Student: Which surface of the target does this antibody Fv cover?

Tutor: The end of a helix, the loop after it and neighbouring strands, on an iron-sulfur cluster biosynthesis protein from Micrococcales. All structures and binding effects here are model predictions, so experiments might show otherwise.

Student: The target is: MLTVTENARTAVGTLAEQAGVPAEGGLRIAQSADQPGNFELALVPAPQPEDQVVDEQGQTHVFVDSEAAIALATLELDAQPSTEGPGFVLSPQHD

The starting binder is: VH: EVQLQQSGPELVKPGASVKVSCKASGYDFTKYYMYWVKQNHGESLEWIAYIRPGNGNEFYNQKFQGKATVTLDKSSSTAFMHLNSLTSEDSAVYYCARKNFGFDFWGQGTLVTVSA VL: QAVVTQESALTTSPGETVTLTCRSSTGAVGDFNFFNWVQEKPDHLFSGLIGVNNNRFPGVPARFSGSLTGDKAVLTITGAQTEDEAIYFCALTLIGDPVFGGGTKLTVL

Numbering runs sequentially along each chain. H: and L: mark the binder's heavy and light chains; target residues have no prefix. Is predicted binding weaker or stronger with H:Tyr32Lys, H:Gly54Asn and L:Phe34Met?

Tutor: Much weaker, with no reliable pose. H:Tyr32 originally rests on Pro22 and L:Phe34 on Leu15 and Gln18, while H:Gly54 grazes Gln59. Flexible chains may replace those rings poorly.

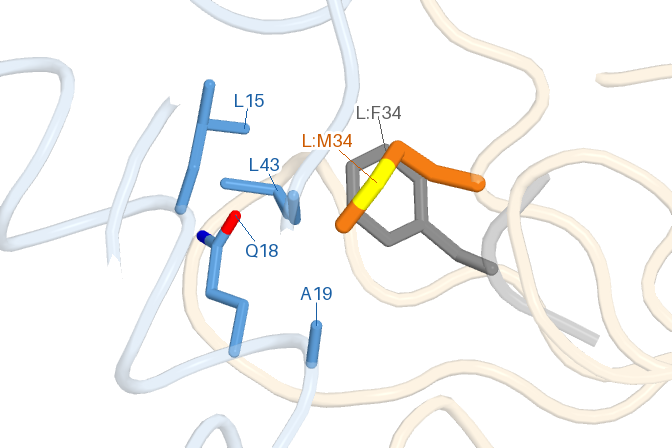
L:Phe34Met near Leu15, Gln18, Ala19 and Leu43, with the old side chain gray, the new orange and the target blue. Here and below, any dashes link polar atoms that lie close in one sampled model; the discussion ignores those that don't recur across predictions.

Student: Do H:Arg52Phe and L:Ile95Thr improve predicted binding?

Tutor: No, it falls sharply, and the pose is uncertain. Phenylalanine cannot reproduce H:Arg52's salt bridge to Glu17, and threonine offers Gln18 less nonpolar surface than L:Ile95.

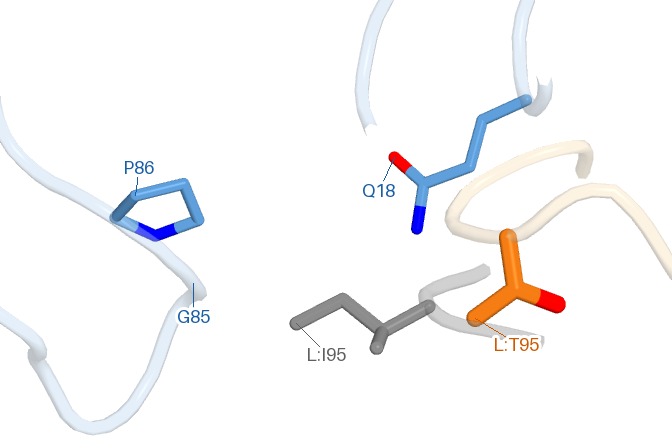
L:Ile95Thr overlaid on the earlier pose, near Gln18 and Pro86.

Student: What is expected of H:Tyr32Gly with L:Val52Leu, relative to the running best?

Tutor: Likely much impaired binding, without a dependable pose. Glycine removes the ring covering Pro22, plausibly a larger disturbance than lengthening L:Val52, which only brushes Ala19.

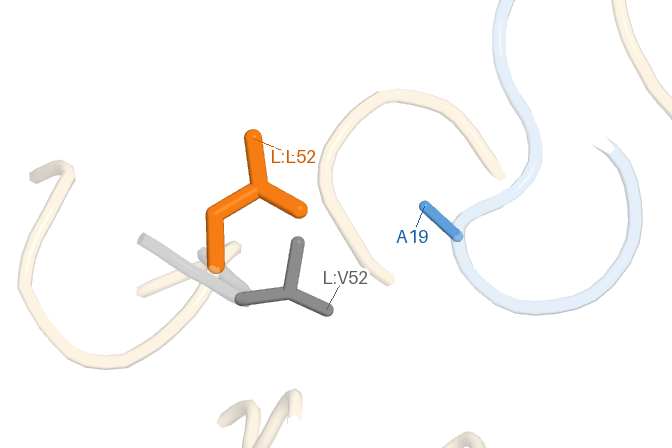
L:Val52Leu overlaid on the earlier pose, near Ala19.

Student: Do H:Tyr33Thr and H:Pro53Ala improve recognition?

Tutor: No, predicted recognition worsens greatly, and placement is unreliable. Threonine may be too short to cover Glu17 and Gly20 as H:Tyr33 does. H:Pro53 skims Ala23 and Gln59, but could also brace its loop.

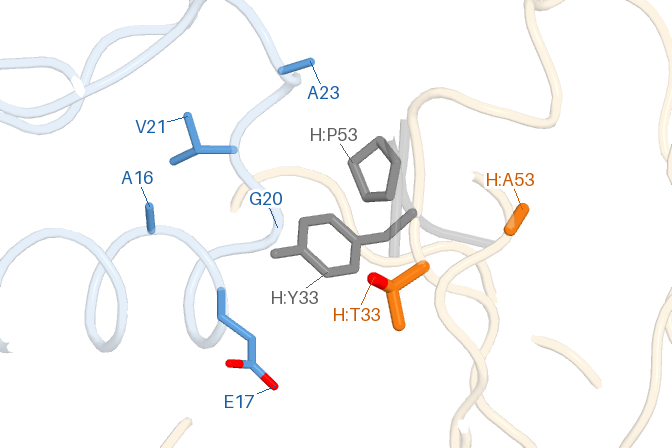
H:Tyr33Thr and H:Pro53Ala near Glu17, Gly20 and Ala23.

Student: How would you categorise H:Lys31Leu with L:Phe32Val?

Tutor: Strongly affinity-reducing in the prediction, with no trustworthy pose. Leucine cannot keep H:Lys31's salt bridge to Glu24. Valine probably underfills the hydrophobic patch L:Phe32 occupies: Leu15, Leu27, Leu41, Ala42, Leu43 and Phe88.

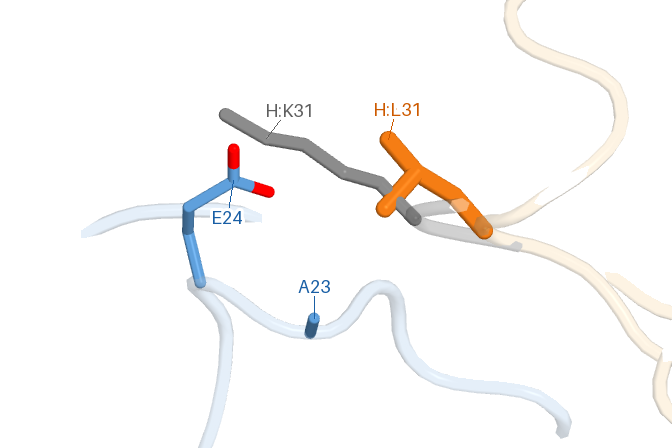
H:Lys31Leu near Ala23 and Glu24.

Student: Should H:Asn100Ile with L:Leu94Thr keep, gain or lose binding?

Tutor: It is likely to lose binding. Isoleucine sits more firmly on Pro22, and L:94 still just brushes Gln18. However, H:Phe101 loses its backbone hydrogen bond to Gly20, which may outweigh the added packing.

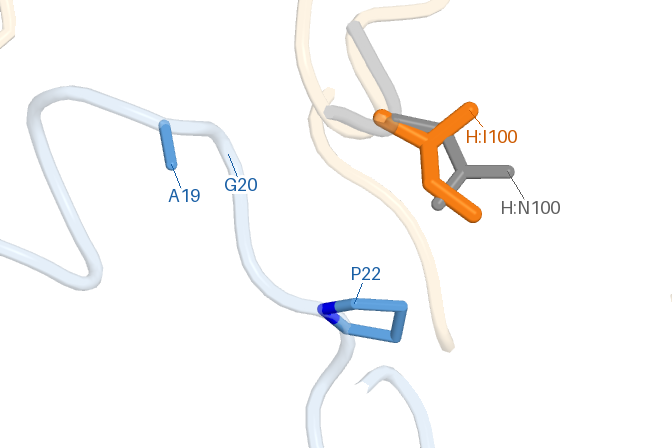
H:Asn100Ile near Ala19, Gly20 and Pro22.

Student: Weaker or stronger with H:Tyr50Asp and L:Phe34Leu?

Tutor: Predicted to be far weaker, with no settled pose. H:Tyr50 hydrogen-bonds to Glu17, which aspartate would probably repel. Leucine also removes the flat face lying against Leu15 and Gln18.

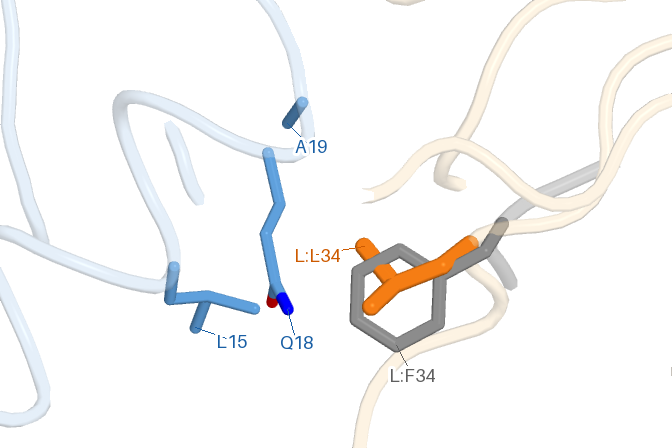
L:Phe34Leu near Leu15, Gln18 and Ala19.

Student: Does the mutant with H:Tyr33Phe and L:Gly96Phe bind better?

Tutor: No, modelled binding is much worse, and its position uncertain. H:33 loses only a hydroxyl from the ring over Glu17 and Gly20, whereas L:96 gains considerable bulk near Gln18, possibly causing crowding.

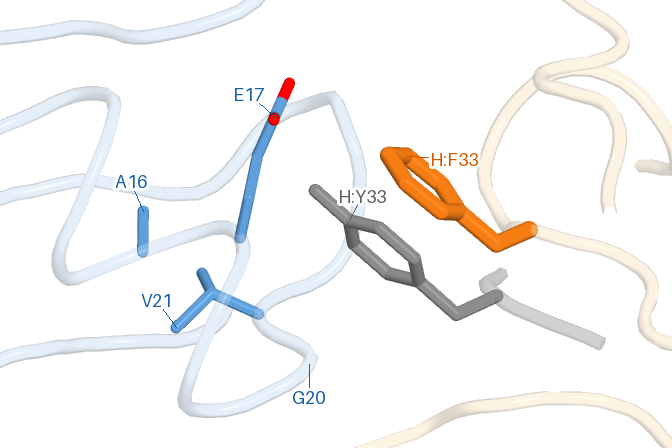
H:Tyr33Phe near Glu17, Gly20 and Val21.

Student: What is the expected outcome of H:Lys31Ser with L:Thr93Ser?

Tutor: Likely improved binding, making this the running best. H:Ser31 gives up the Glu24 salt bridge but keeps the backbone hydrogen bond to Ala23. L:Ser93 stays against Gln18 and adds a hydrogen bond from its backbone, perhaps more than compensating.

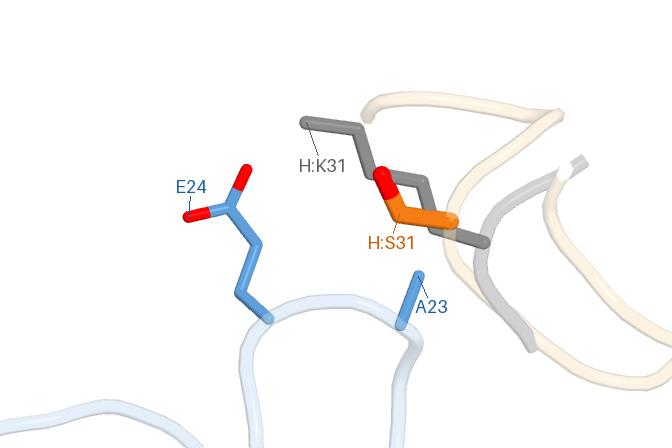
H:Lys31Ser near Ala23 and Glu24.

Student: From there, do H:Lys99Leu and L:Ser93Tyr improve recognition?

Tutor: No, predicted recognition deteriorates badly, leaving no credible pose. Leucine cannot supply H:Lys99's hydrogen bond to the Gln18 backbone, and tyrosine may be too large for serine's place beside Gln18.

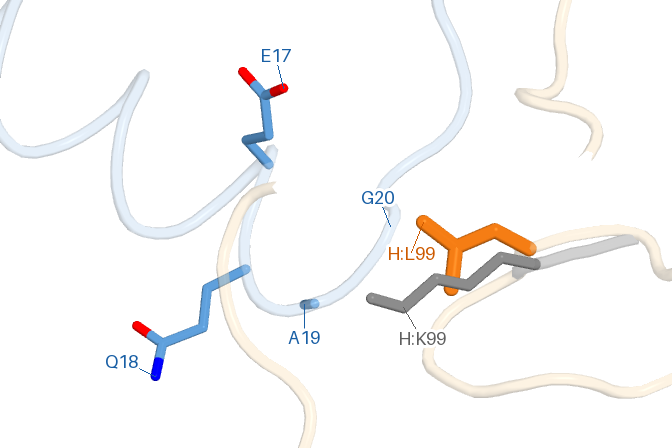
H:Lys99Leu overlaid on the earlier pose, near Gln18, Ala19 and Gly20.

Student: Which category fits H:Tyr32Asn, H:Phe101His and L:Ile95Val?

Tutor: Predicted to be strongly affinity-reducing, with placement unresolved. H:Phe101 nestles among Val21, Pro22, Leu43, Val44 and Pro45, nonpolar surroundings that probably suit histidine poorly. The other substitutions shrink side chains touching Pro22 and Thr14.

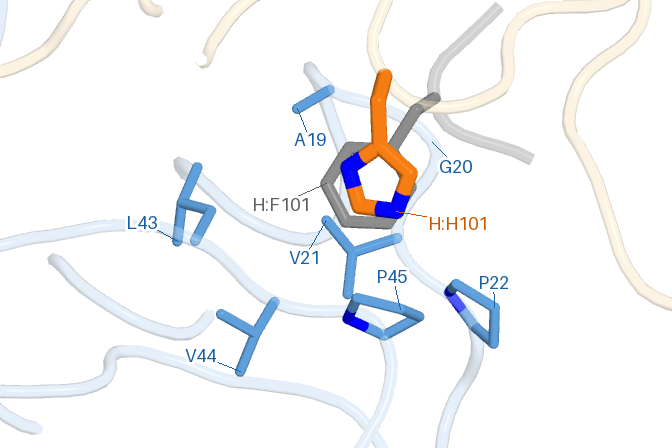
H:Phe101His near Val21, Pro22, Leu43, Val44 and Pro45.

Student: Would H:Tyr32Trp with L:Phe34Trp keep, gain or lose binding?

Tutor: It is likely to lose heavily, and has no reliable pose. Both remain aromatic, but tryptophan may not fit against Pro22, or where L:Phe34 meets Leu15, Gln18 and Ala19.

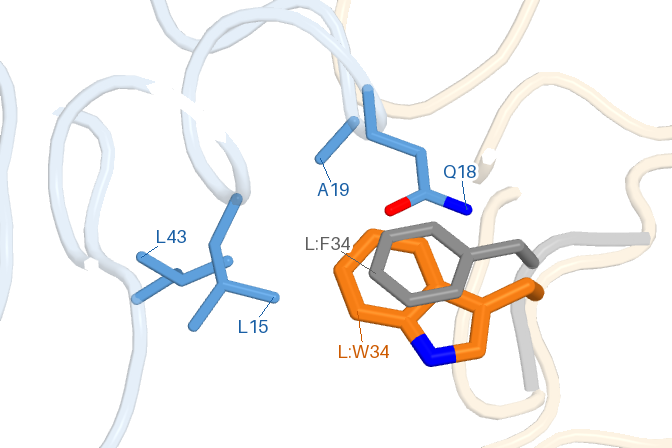
L:Phe34Trp overlaid on the earlier pose, near Leu15, Gln18, Ala19 and Leu43.

Student: Weaker or stronger with H:Tyr32Asp and H:Tyr33Phe?

Tutor: Weaker, as modelled. H:Asp32 scarcely reaches Pro22, though H:Asn100 now leans on it. H:Phe33 still covers Glu17 and Gly20, so the loss of H:32's ring is the likelier cause, although neither substitution is isolated.

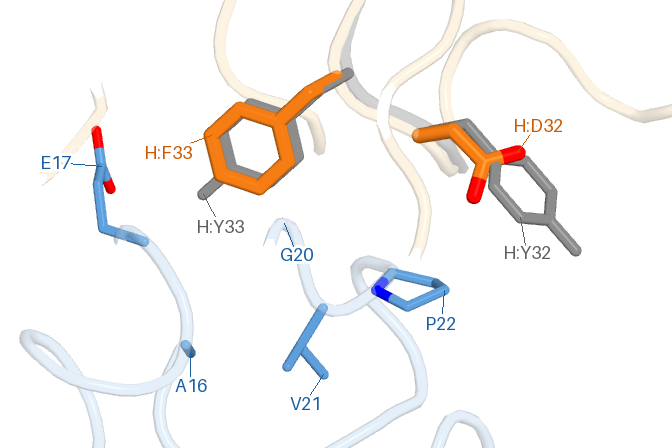
H:Tyr33Phe and H:Tyr32Asp near Glu17, Gly20 and Pro22.

Student: Do H:Gly102His and L:Leu94Gln make binding better?

Tutor: No, it is predicted to be far worse, with no convincing pose. H:Gly102 hydrogen-bonds to Ala19 backbone to backbone, an approach that may leave no room for histidine. L:Leu94 has only glancing contact with Gln18.

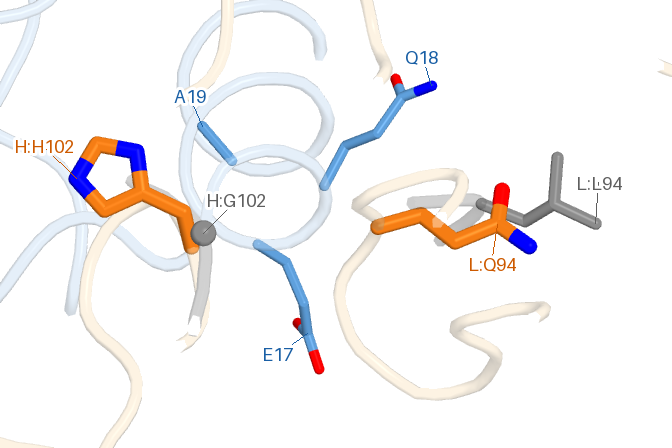
L:Leu94Gln and H:Gly102His overlaid on the earlier pose, near Glu17, Gln18 and Ala19.

Student: What should I expect from H:Phe101Leu with L:Ile95Pro?

Tutor: Likely improved binding, so both carry forward. Leucine relinquishes Pro22 but keeps the other hydrophobic neighbours and the backbone bonds to Ala19 and Gly20. L:95 trades Thr14 for Gln18. Elsewhere, H:Pro53 leaves Ala23 and hydrogen-bonds through its backbone to Gln59, while H:Lys99 meets Ala19 and L:Phe32 meets Leu27, suggesting a snugger fit.

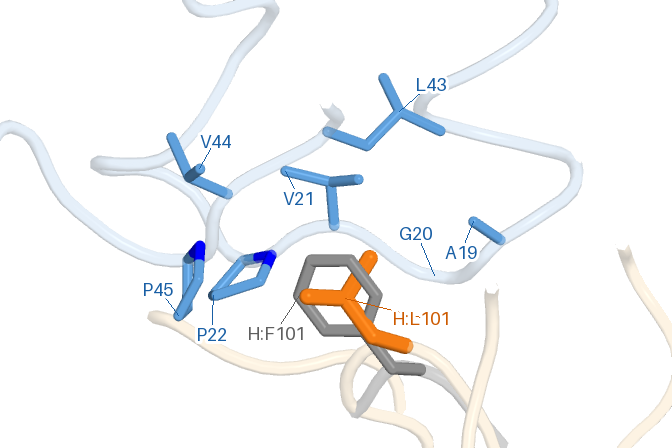
H:Phe101Leu near Ala19, Gly20, Val21, Leu43, Val44 and Pro45.

Student: Is recognition improved by H:Lys99Pro and L:Gly30Lys?

Tutor: No, it worsens greatly in the prediction. L:Lys30 gains a salt bridge to Glu84, but H:Pro99 keeps only the Gly20 contact, losing Ala19 and the Gln18 backbone bond. Hydrogen bonds from H:Tyr33 to Glu17, H:Pro53 to Gln59 and H:Leu101 to Gly20 also vanish. A peripheral charge pair apparently cannot repay that.

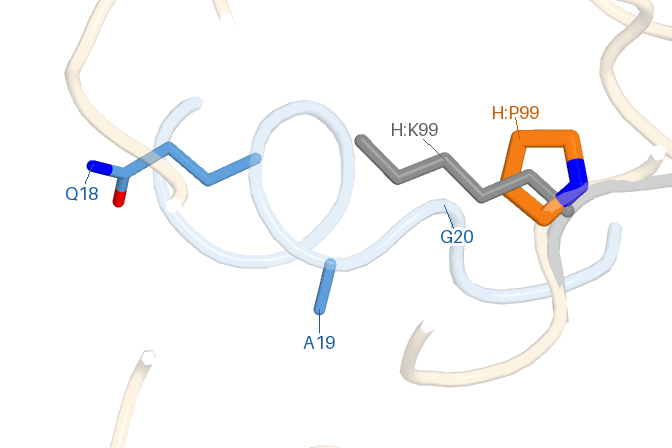
H:Lys99Pro near Gln18, Ala19 and Gly20.

Student: How do you categorise L:Val29Gly, L:Asn53Glu and L:Pro98Ile?

Tutor: Predicted affinity-enhancing, and this becomes the running best. The contacts do not explain why: L:29 grazes Glu84 before and after, the other two have no lasting target contact, and L:Val52 slips off Ala19.

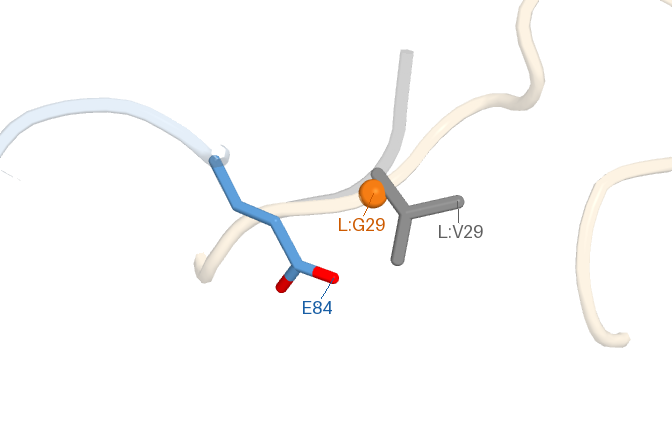
L:Val29Gly near Glu84.

Student: Should H:Ser31Val, H:Arg52Val and H:Leu101Phe keep, gain or lose binding?

Tutor: They are likely to lose a great deal. H:Val31 and H:Phe101 both gain contact with Pro22 and retain their backbone bonds, but H:Val52 abandons the Glu17 salt bridge, a plausible main cost. H:Tyr33 also loses contact with Gly20, H:Lys99 with Ala19, and H:Asn100 with Pro22.

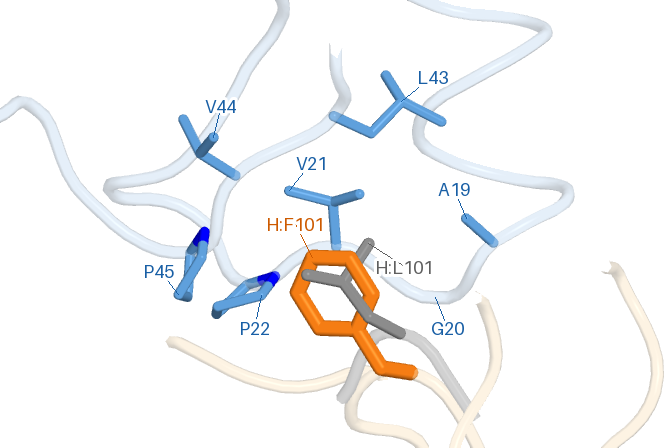
H:Leu101Phe near Val21, Pro22, Leu43, Val44 and Pro45.

Student: Which design is best overall?

Tutor: The one carrying H:Lys31Ser, H:Phe101Leu, L:Val29Gly, L:Asn53Glu, L:Thr93Ser, L:Ile95Pro and L:Pro98Ile. Its interface is confidently modelled, and its predicted binding is far better than the starting binder's.

Its sequence is: VH: EVQLQQSGPELVKPGASVKVSCKASGYDFTSYYMYWVKQNHGESLEWIAYIRPGNGNEFYNQKFQGKATVTLDKSSSTAFMHLNSLTSEDSAVYYCARKNLGFDFWGQGTLVTVSA VL: QAVVTQESALTTSPGETVTLTCRSSTGAGGDFNFFNWVQEKPDHLFSGLIGVENNRFPGVPARFSGSLTGDKAVLTITGAQTEDEAIYFCALSLPGDIVFGGGTKLTVL

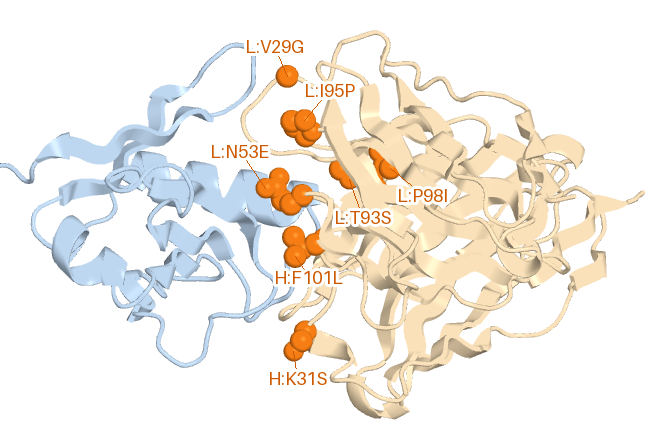
The final complex, with the target pale blue, the binder pale orange and changed side chains as orange spheres.

Student: What does this target want from a binder?

Tutor: Substitutions always come in groups here, so individual preferences are inferences. The predictions favor positive H:Arg52 and hydrogen-bonding H:Tyr50 at Glu17, with an aromatic H:33 alongside. They favor H:Lys99, H:Leu101 and H:Gly102 hydrogen-bonding to the backbone from Gln18 to Gly20, and compact L:Ser93 and L:Pro95 beside Gln18. The nonpolar surface calls for H:Tyr32 on Pro22, leucine at H:101 around Val21 and Leu43, and phenylalanines at L:32 and L:34 against Leu15.

Salt bridges to Glu24 and Glu84 appear optional. The predictions disfavor shrinking or enlarging those rings, putting negative charge near Glu17, adding bulk beside Gln18 and Ala19, and trading central hydrogen bonds for peripheral contacts.